The target was a glyoxalase-like domain-containing protein from Actinomycetes.

Target sequence: MALAAYKDLCMDASDAHALGRFWSPLLGWDHHPHDDGDSCLRAGEAVEVWINTVPEPVTVKNRLHIDVNVTALEPLIAAGATVVDADSFSWITMRDPDGQDFCAFVRDEQREPQFYEMGWDVTGDASAARELAAWWADALGATATDHEDGSSSVTGITGAPFEAIVFAPVSEPKTVKNRIHIDVTTDDLDALVAAGATVQRPKGDDGIDWNLMTDPAGNEFCAFTPV

Starting minibinder sequence: RKKLTQKSAIKIVNDVLDEKGPTPEIAEKLFEIIKEKYGKLTLKELALLLAVALLVMIERYGEEGLELYKEFKKEFEKLYKEALK

All structures and binding effects here were computed rather than measured, and they could be mistaken.

The first candidate carried A83→S in the binder's fourth helix, where alanine had no lasting contact with the target. Computed binding was essentially unchanged, so the starting design remained the baseline. Serine made no steady contact either, which probably explains the indifference. Binder Q6 gained a hydrogen bond to the backbone of target V83, without evident benefit.

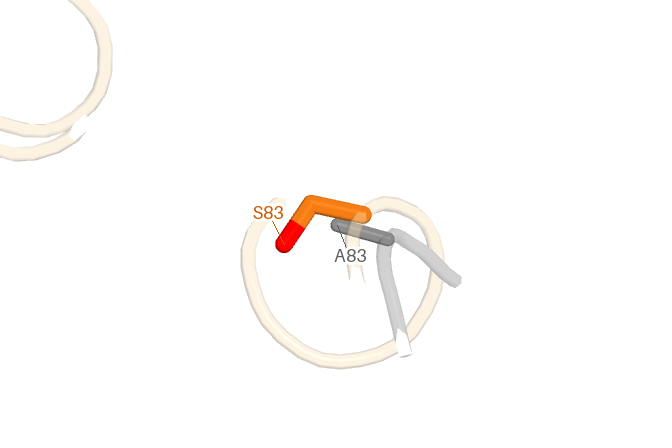
A83→S, with the old side chain gray and the new one orange; target residues, blue in close-ups, are too distant to appear here. Each close-up shows one of several predicted models, with close polar atoms joined by dashes; only those that persist from model to model count as bonds in the text.

L55→Q replaced a leucine in the binder's third helix that rested against target I77. Predicted affinity was far higher, and this candidate became the baseline. Glutamine hydrogen-bonded to the backbone of target V83, as did binder Q6, while binder A51 now met target I77. The amide probably suited this spot because it could pair with polar backbone atoms, which leucine's side chain cannot do.

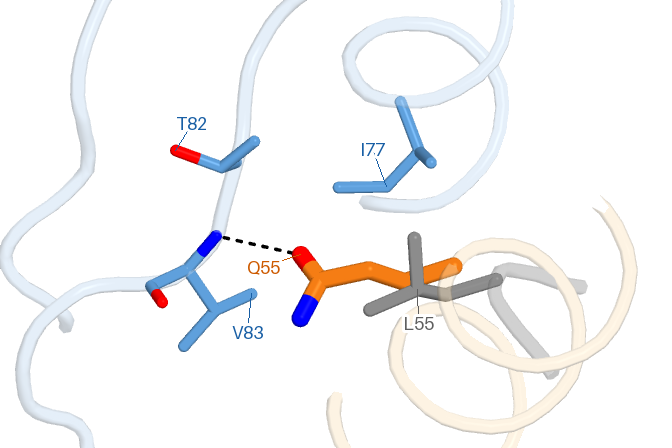
L55→Q beside target I77, T82 and V83.

In the binder's first helix, Q6→Y changed a glutamine that lay against target V83 and hydrogen-bonded to the backbones of V83 and A86, while its own backbone bonded to target D87. Computed binding went up, and the mutation was carried forward. Tyrosine kept the V83 packing and the D87 bond but gave up the side-chain hydrogen bonds. Binder Q55 also lost its bond to V83, and binder A51 its contact with I77. A broad aromatic ring against valine may have outweighed those losses.

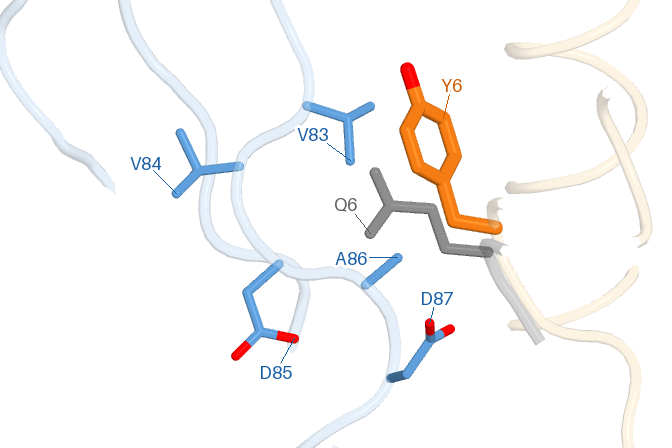
Q6→Y along the target stretch from V83 to D87.

Y6→N exchanged that ring, which covered target V83, for a short amide. The candidate was a far poorer predicted binder, and Y6 stayed. Asparagine retained only the backbone bond to target D87, although binder A51 regained target I77. The side chain was probably too short to reach V83 as glutamine and tyrosine had.

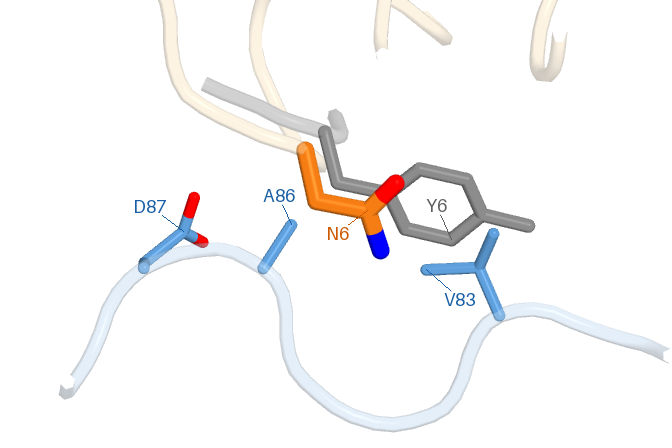
Y6→N with target V83, A86 and D87.

Next came A51→H, at a third-helix alanine that sat against target L73 and E74. Computed binding went down sharply, and the mutation was dropped. The binder could not be placed reliably on the target, so no new contacts could be read. A plausible explanation is that the bulky, polar ring did not fit a space that accommodated a methyl group.

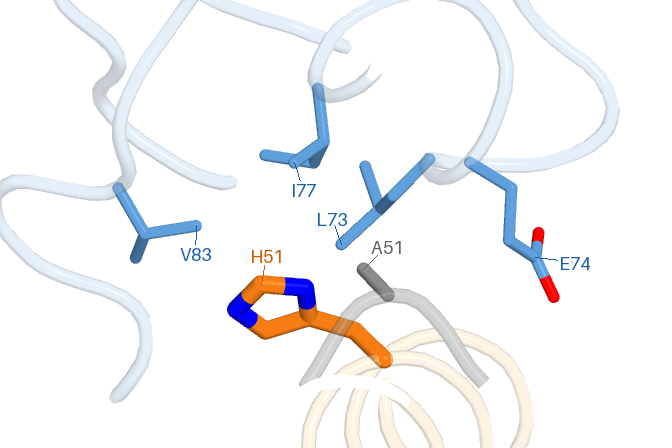
A51→H near target L73, E74, I77 and V83.

One turn along the same binder helix, L54→Y altered a leucine touching E74, I77 and A78 on a target helix. Predicted affinity was higher, and Y54 joined Q55 and Y6 in the baseline. Tyrosine met the same residues, perhaps covering them more fully with its larger, flat side chain. Elsewhere, binder K3 gained a hydrogen bond to the backbone of target D87, and binder K44 settled against target S90 and W91.

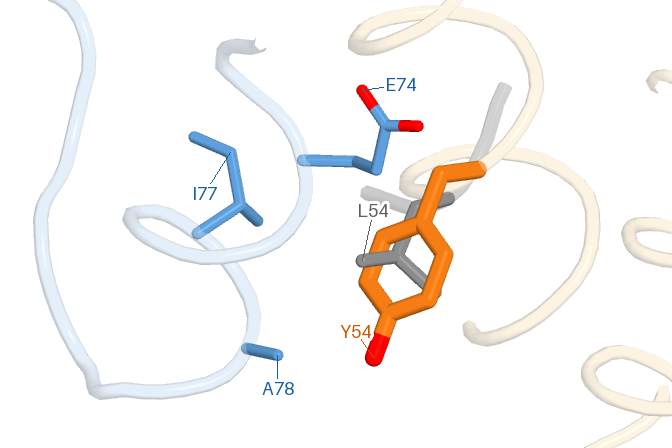
L54→Y facing target E74, I77 and A78.

Y54→F removed the hydroxyl from the ring lying over target E74, I77 and A78. Computed binding held level, and the baseline kept tyrosine. Phenylalanine preserved those contacts, suggesting that the ring mattered more than its hydroxyl. The hydrogen bond from binder K3 to target D87 disappeared at no apparent cost.

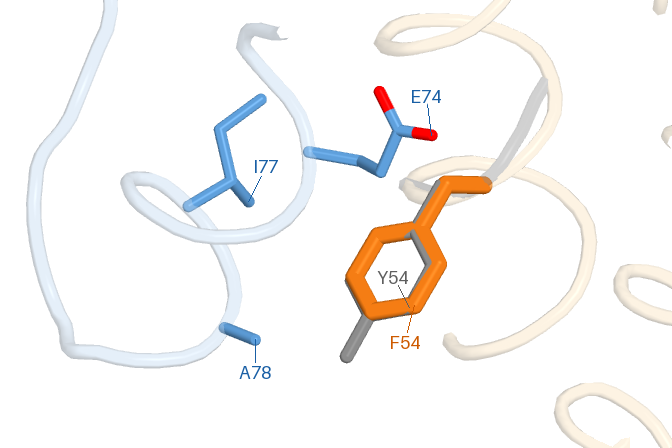
Y54→F with target E74, I77 and A78.

The mutation I26→S fell in the binder's second helix, at an isoleucine with no steady target partner. Predicted affinity was about the same, and the baseline stood. Serine likewise stayed out of the interface, the likely reason it mattered so little, though binder L48 picked up a contact with target I92.

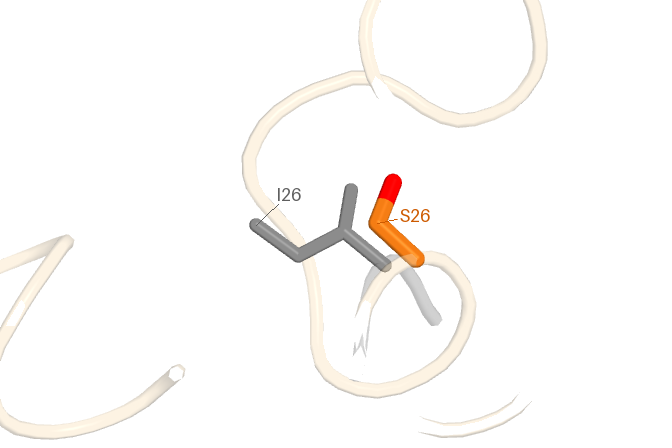
I26→S, with no target residue near enough to be drawn.

Y6→K put a flexible, charged chain in place of the binder tyrosine, which by now leaned on target V83 and A86 and bonded through its backbone to D87. This was a poorer predicted binder and was set aside. Lysine kept the D87 bond and V83 packing and added a hydrogen bond to the V83 backbone, but lost A86. Aromatic coverage of this patch appeared to be worth more than the extra bond.

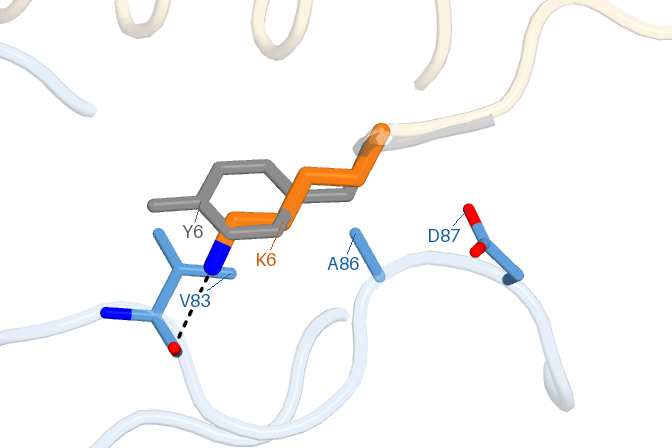
Y6→K next to target V83, A86 and D87.

In the binder's opening loop, L4→R replaced a leucine that only grazed target D87. Computed binding went down, so leucine was retained. Arginine also just brushed D87 and formed no salt bridge despite its opposite charge. Binder K3 lost its hydrogen bond to D87 and binder K44 its contact with target W91, while binder L48 gained target L73 and I92. These scattered changes hinted at a shift in how the binder sat.

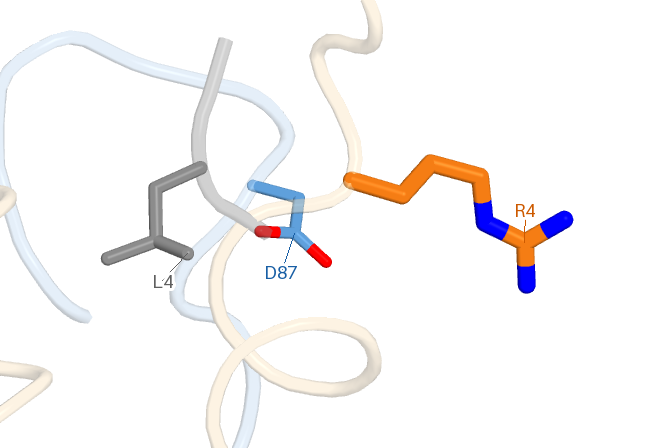
L4→R near target D87, with the old binder laid onto the new pose.

L4→K placed lysine at the same position, on the fringe of target D87. Predicted affinity was lower than the baseline's, and L4 again stayed. Lysine hardly reached D87, and the same K3 and K44 contacts were lost. Leucine may have helped to position the binder's loop, but its direct target contacts did not explain either result.

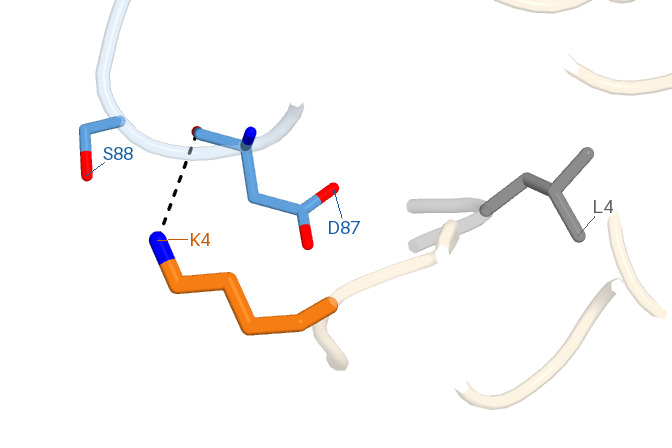
L4→K near target D87 and S88, with the old binder superimposed on the new pose.

A47→V enlarged a third-helix alanine nestled against target L73 and V106. The candidate was a comparable predicted binder and was not adopted. Valine kept both partners and reached target A72, while binder Y6 lost target A86 and binder K44 lost target S90 and W91. The local gain may have been offset by looser packing along the target loop.

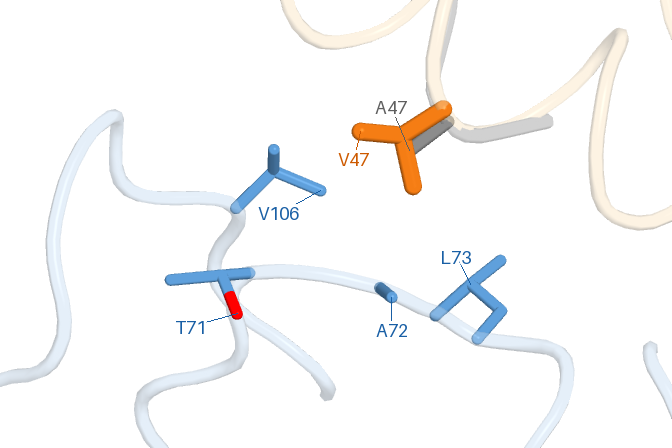
A47→V among target T71, A72, L73 and V106.

K44→Q removed the charge from a binder residue that hydrogen-bonded to the backbones of target A86 and F89 and lay along S90, W91 and I92. Computed binding barely moved, leaving K44 in place. Glutamine reproduced those contacts and added a bond to the W91 backbone, while binder Y6 lost its contact with A86. This target loop seemed to need a long hydrogen-bond donor more than a positive charge.

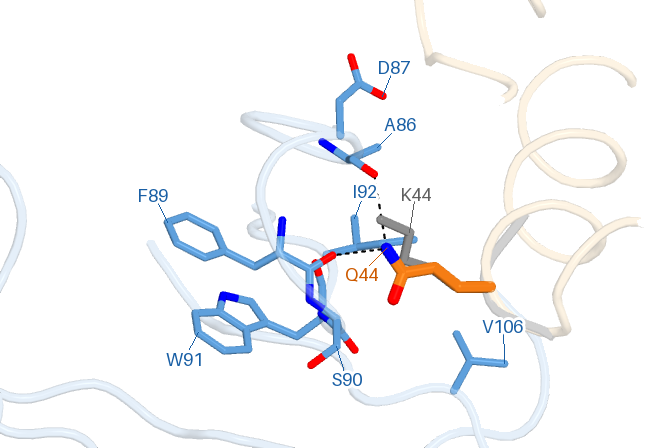
K44→Q with nearby target residues, including A86, F89, S90, W91 and I92.

With L48→Q, an amide replaced a third-helix leucine that pressed on target A86. Predicted affinity was lower, and the baseline was kept. Glutamine still touched A86 but gained no hydrogen bond to the target, and binder K44 lost target W91. The likely cost was partly burying a polar group without giving it a partner.

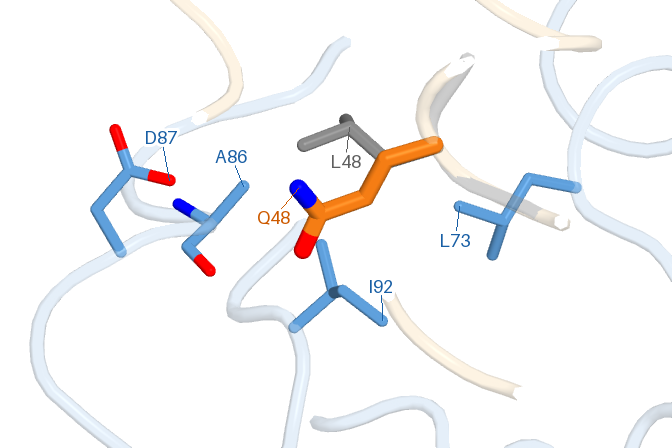
L48→Q amid target L73, A86, D87 and I92.

K3→T shortened a lysine in the binder's opening loop that touched target D87 and hydrogen-bonded to its backbone. There was no appreciable change in computed binding, and lysine remained. Threonine had no persistent target contact, which suggested that the lysine's interactions contributed little.

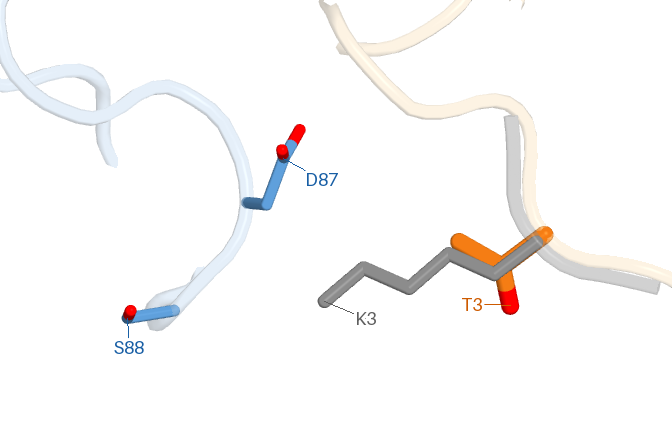
K3→T beside target D87 and S88.

In the same loop, T5→K changed a binder threonine resting on target D87. Predicted affinity stayed similar, and the mutation was not kept. Lysine lay against D87 without forming a salt bridge, and binder K3 lost its hydrogen bond there. Simply placing a positive charge near this aspartate apparently offered little.

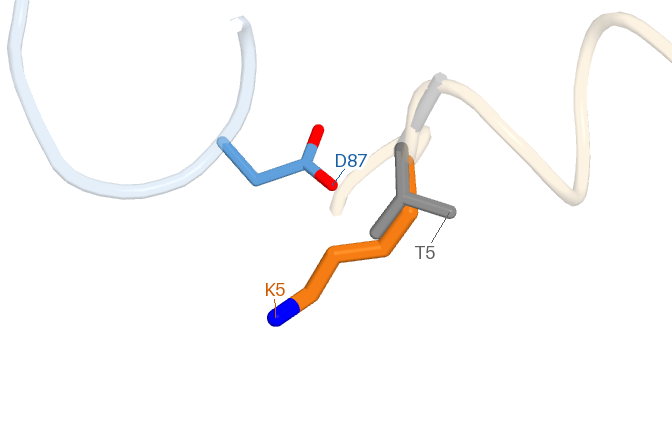
T5→K alongside target D87.

The best design overall combined Q6→Y, L54→Y and L55→Q. It was a far better predicted binder than the start, with a confidently modelled interface.

Final sequence: RKKLTYKSAIKIVNDVLDEKGPTPEIAEKLFEIIKEKYGKLTLKELALLLAVAYQVMIERYGEEGLELYKEFKKEFEKLYKEALK

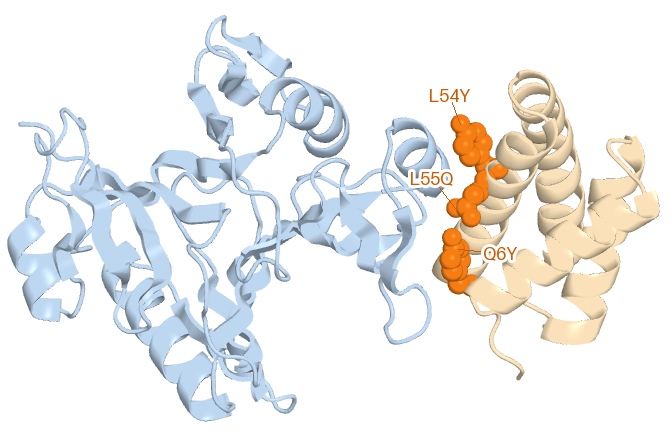
The final complex, with the target pale blue, the binder pale orange and the side chains that differ from the start as orange spheres.

The predictions favored aromatic side chains at binder position 6, over target V83 and A86, and at position 54, over target E74, I77 and A78. They strongly preferred glutamine to leucine at binder position 55, although Q55 had no steady target contact in the final model and its role there remained uncertain. Along the binder's third helix, they favored a long hydrogen-bond donor at 44 for the target loop's backbone, alanine or valine at 47, nonpolar leucine at 48 and small alanine at 51. Binder L43 touched target D108, and binder Y69 and K73 held target E74 through a hydrogen bond and a salt bridge, but these positions were never varied.

On the same predictions, the binder changes to avoid were histidine at 51, asparagine or lysine in place of Y6, an unpaired amide at 48 and a positive charge in place of L4. Added hydrogen bonds alone were an unreliable guide to predicted affinity.